# Changing an antibody Fv against the bacterial copper chaperone CopZ

Target sequence: MKSQIHLCQADIPTEILVFKTNLATKKRGKAAGHILNQNSSIVEWSIDMEDIDNVLRIVTSGNISEYQIIKMLRTNGFLCEILLD

Starting Fv, numbered sequentially along each chain: VH: DVQLQESGPSLVKPSQTLSLTCSVTGDVDIYSHGSWIRKFPGNRLEYMGYVTYSGSTLYNPSLKSRISITRDTSKNQYYLDLNSVTTEDTATYYCANRGLKYWGQGTLVTVSA VL: DIVLTQSPATLSVTPGNSVSLSCRASQSVRFRLHWYQQKSHESPRLLIKYDYFPESGIPSRFRGRGRGTRFRLSINSVETEDFGMYFCQQSGSSPLTFGGGTKLEIK

The two are predicted to dock like this:
Amino acid sequence: MKSQIHLCQADIPTEILVFKTNLATKKRGKAAGHILNQNSSIVEWSIDMEDIDNVLRIVTSGNISEYQIIKMLRTNGFLCEILLD
Amino acid sequence: DVQLQESGPSLVKPSQTLSLTCSVTGDVDIYSHGSWIRKFPGNRLEYMGYVTYSGSTLYNPSLKSRISITRDTSKNQYYLDLNSVTTEDTATYYCANRGLKYWGQGTLVTVSA
Amino acid sequence: DIVLTQSPATLSVTPGNSVSLSCRASQSVRFRLHWYQQKSHESPRLLIKYDYFPESGIPSRFRGRGRGTRFRLSINSVETEDFGMYFCQQSGSSPLTFGGGTKLEIK
């Protein structure tokens, strides 16, 4: 499942933020995606529903933090935490 | 869309300085890093370094003090100087920008006596 | 430096079949693994960025998978225009490094 693209013109400051989630179904993915698409600092996102951690990858313009994304999703009933490599 | 083109000599003698120019046209983003990459015979790619809008640089440690990357933003160009070349510097040289999304077509530089 | 090891060095395939190319990193690339295609006499073309995201215009038959130190590029139903070299590249640590490449050729 993929988001719309908001391309940044500079190589930096785009960042990749990665989370462990419970977005294991298309229904939950769509609901979370709707929430993510409302924030203009999120350039692109992707959910790997087949990964055991249901990994959410987010490309940002640098104006949003990991904790803001976690709060955004948790407030809407989803599990979201920083994925340590 | 943006276009990049490398230019410079195709033959350089050992111990000389290899000097190349990258010219950028089209939808130019002057804030993008100007990068140089080379491809050796046998398909091995090496990232050489970059120069930023402000002129700051980052070089691959393997090239030590032999490399210099500079730019002229008014001309939409950036430059590679590689000093004291040997036959091991024979490679196809590419310029790139926007995080290695856009590449020039490459130029083969042969170092030979 | 992060060493990227690609295997196999050469992969022979009949068009229509699917393949999977391997890239292994000596340490974590911090979710910053990218894939490039390079055909004969052409410049490298970015296929997949940040482990998983296809670049604009890349056919959906190309998919990136993996994280940390183990990565794969899958190509479902290989087409004749897909033959060429494939390189992985990491931007998780300086200097940026490339894998040694996998040559995809017709069987």

All structures and outcomes here are computed predictions, untested by experiment.

## Light Y52V

With light Y52V, this binder is predicted to grip the target far better. Tyr52, in CDR-L2, lies against target Ser46 and Asp48, whereas valine rests on target Arg57. The pose shifts, and light Arg67 gains packing against target Asp51. A compact, nonpolar side chain probably lets the loop settle along the arginine's hydrocarbon stem. This mutant becomes the template, the design on which further changes are made.

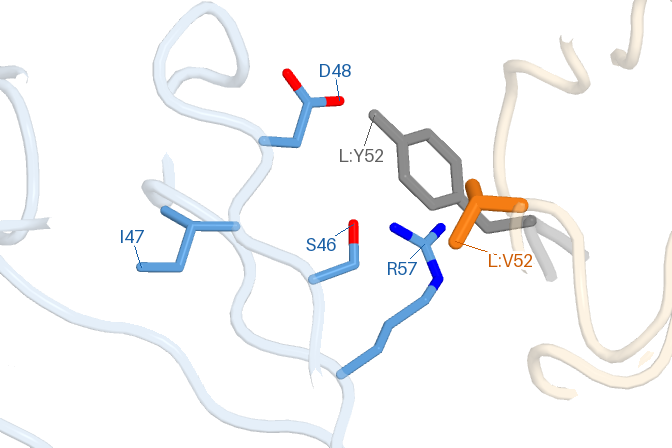
Light Y52V, with the old side chain gray, the new one orange, and target Ser46, Ile47, Asp48 and Arg57 blue. Each close-up shows one of several predicted models, with close polar atoms joined by dashes; the description keeps to bonds found in a majority of the models.

## Light E55L

Light E55L versus the template: far weaker predicted binding. Glu55 of CDR-L2 has no stable target contact, yet the leucine mutant cannot be placed reliably on CopZ. Direct contacts do not explain the loss, and Glu55 stays.

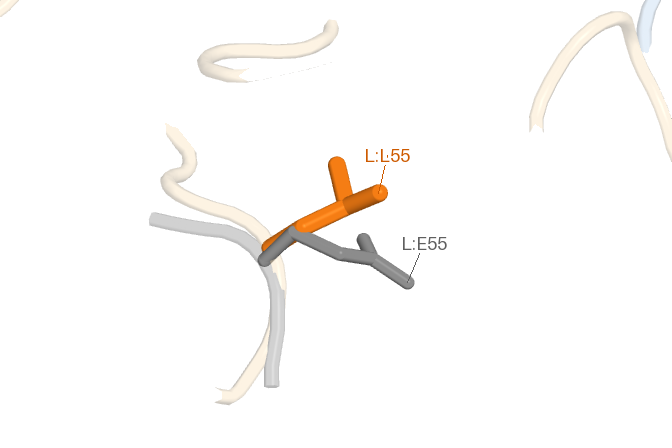
Light E55L, with no target residue near enough to draw.

## Light S28L and P54A

After light S28L and P54A, the binder is expected to bind much more loosely. Ser28 in CDR-L1 hydrogen-bonds to target Asp85, while Pro54 in CDR-L2 only grazes target Glu44. The mutant has no dependable pose. Leucine cannot supply serine's hydroxyl, and alanine frees a backbone that proline restrains, so either could be responsible. Neither is kept.

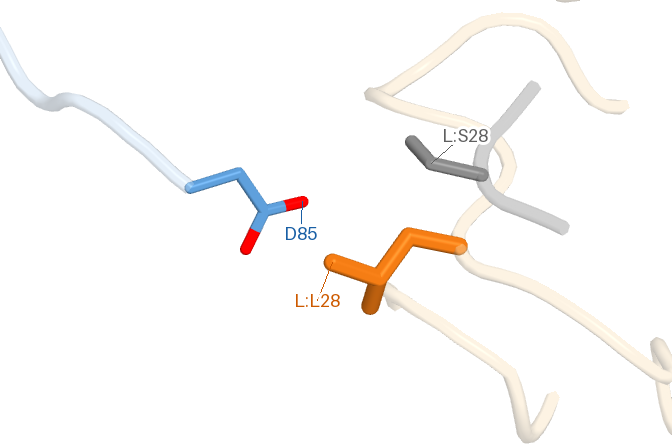
Light S28L beside target Asp85.

## Light P54E

If light P54E is engineered into this binder, the target is predicted to find it an essentially unchanged partner. Proline's faint contact with target Glu44 gives way to a salt bridge with target Lys2, and light Val52 gains a backbone hydrogen bond to that lysine. The cost of drawing charged groups out of water may offset these gains. The template keeps proline.

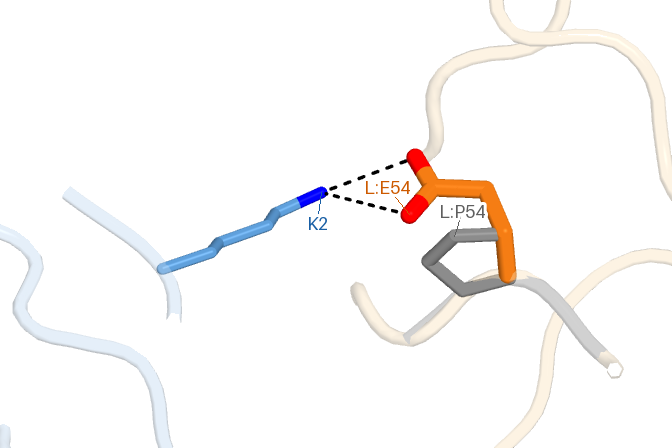
Light P54E near target Lys2, with the old binder laid onto the new pose.

## Heavy S32A and G99N, light R32L

In the mutant with heavy S32A, heavy G99N and light R32L, the modelled hold on the target is far weaker. Neither heavy Ser32 (CDR-H1) nor heavy Gly99 (CDR-H3) steadily contacts CopZ in the template, but light Arg32 (CDR-L1) lies against target Ile16. Disturbing that packing is a plausible cause, though the mutant's placement is uncertain and no change is isolated. All three are dropped.

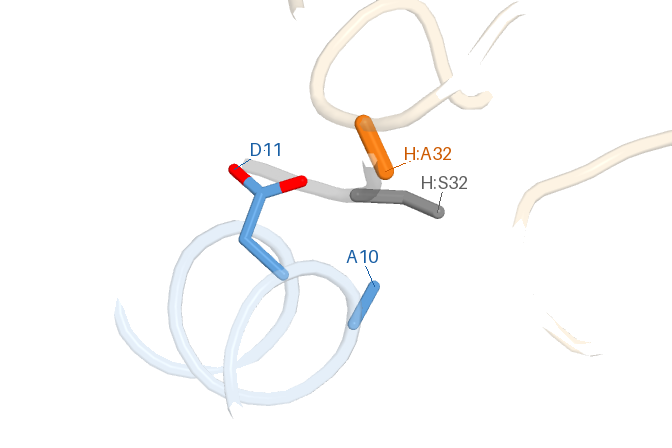
Heavy S32A near target Ala10 and Asp11.

## Light V52Q

The light V52Q mutant's predicted grip is far looser than before. Valine rests on target Arg57, and with glutamine no convincing complex emerges. A longer, polar side chain probably fits poorly where a short, branched one sits well. Val52 stays.

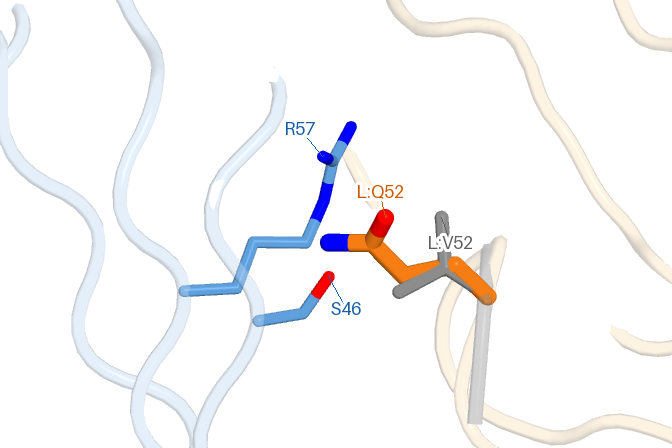
Light V52Q laid onto the earlier pose, near target Ser46 and Arg57.

## Heavy S54A, light R32S and D51S

With heavy S54A and light R32S and D51S, this binder is predicted to grip far worse. Heavy Ser54 (CDR-H2) makes no lasting contact. Light Arg32 covers target Ile16, and light Asp51 (CDR-L2) both packs against target Arg57 and forms a salt bridge with it. Small, neutral serines are unlikely to replace that bulk and charge, which may explain why the mutant finds no clear binding position. The template stands.

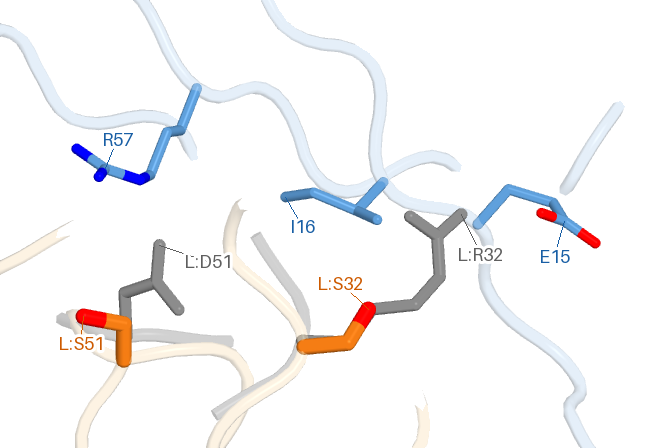
Light R32S and D51S laid onto the earlier pose, near target Glu15, Ile16 and Arg57.

## Heavy H33Y, light F31I and Y50V

Heavy H33Y with light F31I and Y50V versus the template: far weaker computed binding. Heavy His33 (CDR-H1) has no regular partner, but light Phe31 (CDR-L1) sits on target Val18, Leu83 and Asp85, and light Tyr50 (CDR-L2) on target Ile16. Smaller aliphatic groups may cover these largely nonpolar surfaces less well than rings do, although the effects cannot be separated. The mutant lacks a reliable pose and is set aside.

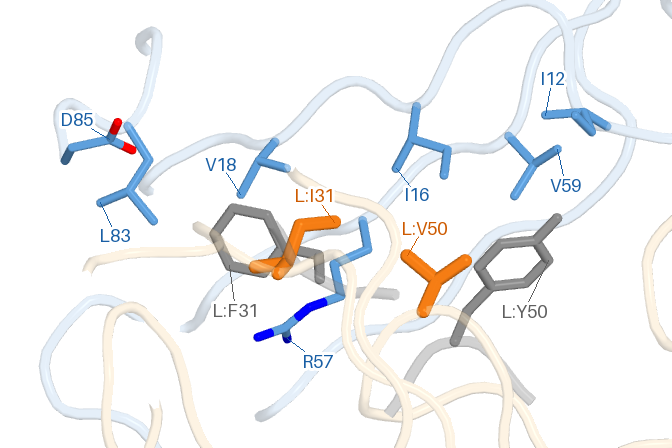
Light F31I and Y50V among target residues including Ile16, Val18, Leu83 and Asp85.

## Heavy H33S

After heavy H33S, the binder is expected to bind about as before. Neither histidine nor serine holds a steady contact here, which suggests that the ring is dispensable. The pose shifts and light Ser28 loses its hydrogen bond to target Asp85, so that bond also seems inessential. His33 is retained.

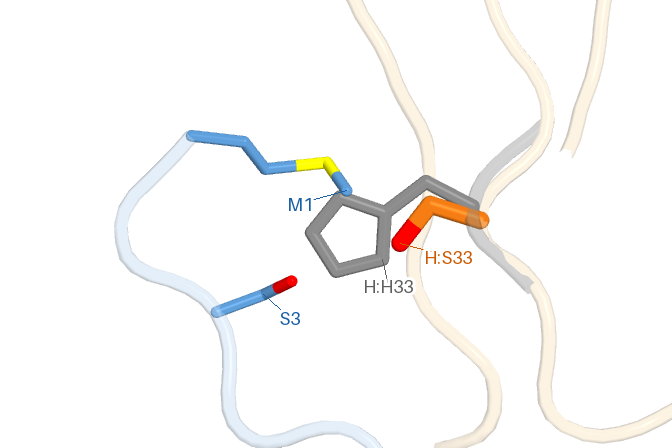
Heavy H33S near target Met1 and Ser3, with the old binder laid onto the new pose.

## Light R30E and F53Y

If light R30E and F53Y are introduced, the target is predicted to find the binder a far looser partner. Arg30 (CDR-L1) just brushes target Asp85, while Phe53 (CDR-L2) nestles against target strand residues Glu44, Trp45, Ser46, Arg57 and Val59. The mutant's placement is unresolved. Glutamate may repel Asp85, or tyrosine's hydroxyl may find neither room nor a partner. Both changes are discarded.

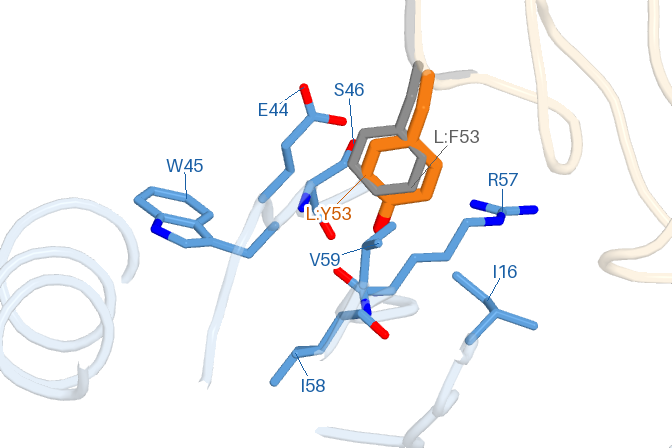
Light F53Y laid onto the earlier pose, among target residues including Glu44, Trp45, Ser46, Arg57 and Val59.

## Heavy Y31N, light V52R

In the mutant with heavy Y31N and light V52R, the predicted hold is far weaker. Heavy Tyr31 (CDR-H1) only skims target Asp11, whereas light Val52 leans on target Arg57. No trustworthy pose remains. Putting a long, positive side chain beside another arginine is the likelier cause, though the heavy change may contribute. The template is unchanged.

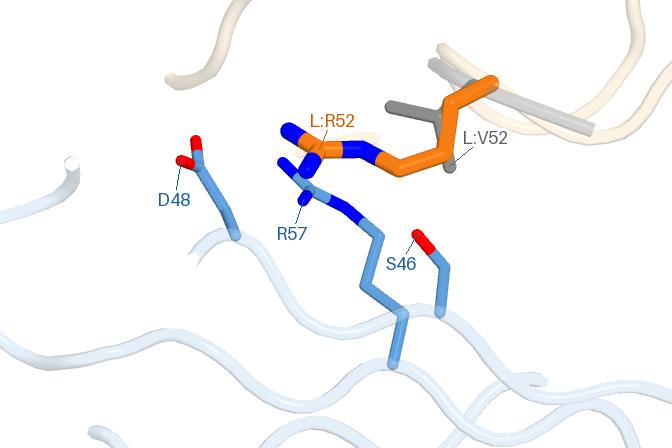
Light V52R laid onto the earlier pose, near target Ser46, Asp48 and Arg57.

## Heavy G99S, light K49R and Y50I

The mutant carrying heavy G99S with light K49R and Y50I has a far looser modelled grip. Heavy Gly99 has no stable contact, light framework Lys49 forms a salt bridge with target Glu44, and light Tyr50 covers target Ile16. Arginine keeps the charge but alters its geometry, and isoleucine removes the ring. Either could help explain the absence of a well-defined complex. None of the changes is kept.

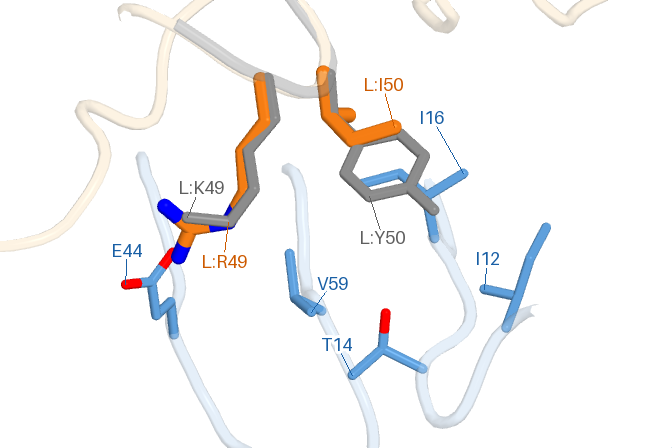
Light Y50I and K49R laid onto the earlier pose, near target residues including Thr14, Ile16 and Glu44.

## Heavy Y31R and R98V

With heavy Y31R and R98V, this binder is predicted to grip better. Position 31 trades a glancing contact with target Asp11 for equally faint ones with target Pro13 and Ser61. Position 98, in CDR-H3, only grazes Asp11 as either arginine or valine. Such marginal contacts do not explain the gain, and neither change can be credited alone. Both enter the template.

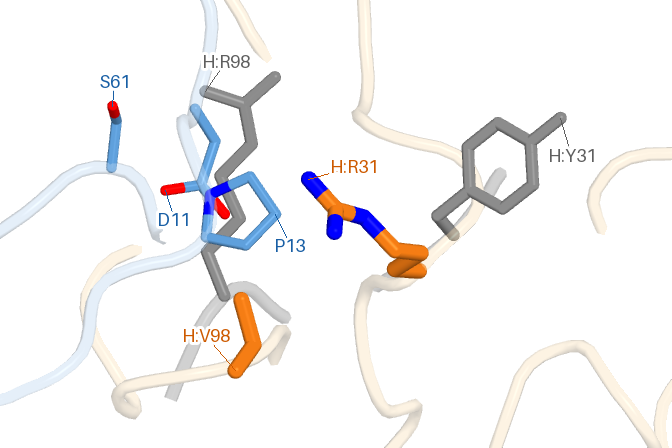
Heavy Y31R and R98V near target Asp11, Pro13 and Ser61, with the old binder laid onto the new pose.

## Light V52R and G92S

Light V52R and G92S versus the new template: far weaker predicted binding. Val52 here rests on target Arg57 and makes a backbone hydrogen bond to target Lys2, while Gly92 (CDR-L3) has no lasting contact. Once again a mutant with Arg52 cannot be placed with confidence, which strengthens the case for crowding or repulsion beside Arg57. Neither change is carried forward.

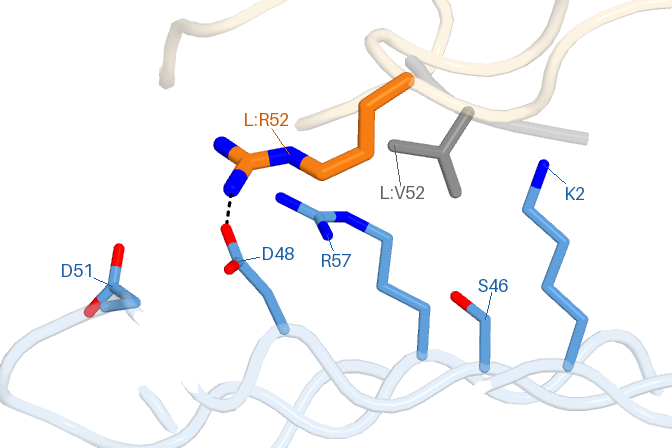
Light V52R among target Lys2, Ser46, Asp48, Asp51 and Arg57.

## Light Y50R and D51Q

After light Y50R and D51Q, the binder is expected to bind much more loosely. Light Tyr50 covers target Ile16 and now hydrogen-bonds to target Thr14, while light Asp51 pairs with target Arg57. The changes remove a ring and make the loop more positive near that arginine, probably a poor match. The mutant has no dependable pose, and the template stands.

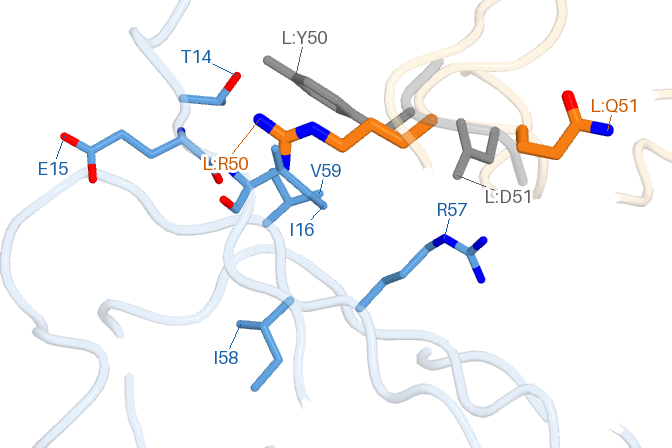
Light Y50R and D51Q laid onto the earlier pose, near target residues including Thr14, Ile16 and Arg57.

## Heavy D29Y

If heavy D29Y is built in, the target is predicted to find the binder a far looser partner. Asp29 (CDR-H1) packs against target Pro13, whereas tyrosine merely brushes target Gln9, Ala10 and Asp11 in a shifted pose. Heavy Ser32 gains a backbone hydrogen bond to Asp11, apparently too little to compensate. The bulky ring may not fit where aspartate does, and Asp29 stays.

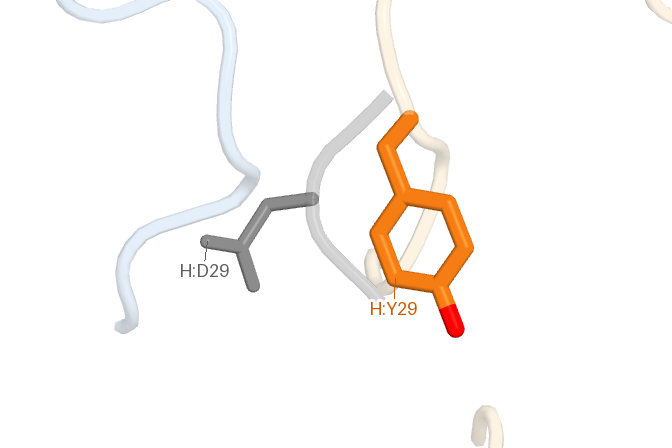
Heavy D29Y, with the old binder laid onto the new pose and no target residue near enough to draw.

## Heavy L58N and Y102M, light P54E

In the mutant with heavy L58N, heavy Y102M and light P54E, the predicted hold is stronger. Heavy position 58 (CDR-H2) has no steady contact before or after, and heavy Met102 (CDR-H3) only skims target Asp11, against which tyrosine packs. Light Glu54 replaces proline's faint contacts with a salt bridge to target Lys2, and light Tyr50 gains packing against target Glu15. Because P54E alone makes little difference in an earlier template, the salt bridge cannot take sole credit. All three changes are kept.

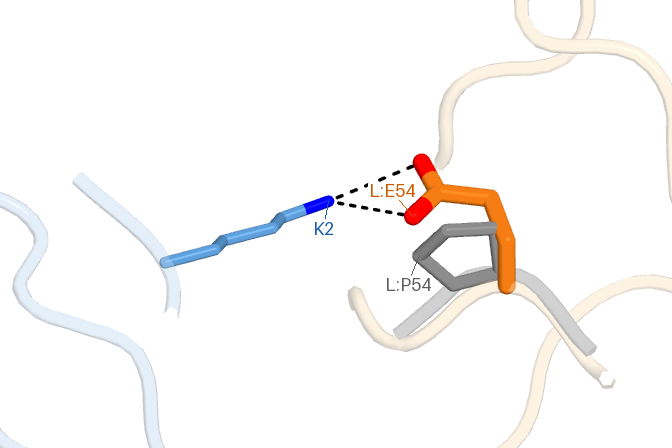
Light P54E beside target Lys2.

## The resulting design

This last mutant is the best overall, with far better predicted binding than the start. It carries light Y52V and P54E, and heavy Y31R, L58N, R98V and Y102M.

Final sequence: VH: DVQLQESGPSLVKPSQTLSLTCSVTGDVDIRSHGSWIRKFPGNRLEYMGYVTYSGSTNYNPSLKSRISITRDTSKNQYYLDLNSVTTEDTATYYCANVGLKMWGQGTLVTVSA VL: DIVLTQSPATLSVTPGNSVSLSCRASQSVRFRLHWYQQKSHESPRLLIKYDVFEESGIPSRFRGRGRGTRFRLSINSVETEDFGMYFCQQSGSSPLTFGGGTKLEIK

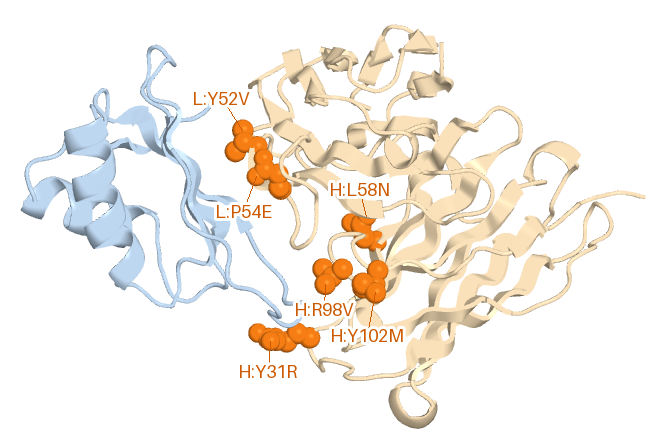
The whole final complex, with the target pale blue, the binder pale orange and side chains that differ from the start as orange spheres.

## What CopZ wants from a binder

The predictions favor an interface carried mainly by the light chain, with CDR-L2 lying across the target's strands. In the confidently modelled final complex, target Arg57 is central: it pairs with acidic light Asp51, packs against light Val52 and Phe53, and hydrogen-bonds to the backbone of light Gly66. The clearest preference is for a compact, nonpolar side chain at light 52.

The favored designs also keep aromatic rings at light 31, 50 and 53, covering target Ile16, Val18, Val59 and Leu83, although these rings are only ever replaced alongside other changes. Complementary charges surround them. Light Arg32 pairs with target Glu15, light Lys49 with target Glu44, light Glu54 with target Lys2, and light Arg67 with target Asp51, Asp53 and Asp85. The heavy chain contributes a hydrogen bond from Asn97 to target Asp11 and accepts several changes at the margins.

The predictions argue against long polar or positive side chains at light 52, against shrinking the aromatic rings, and against removing the negative charge at light 51. They also disfavor tyrosine at heavy 29 and leucine at light 55, a reminder that a residue with no steady target contact is not necessarily free to change.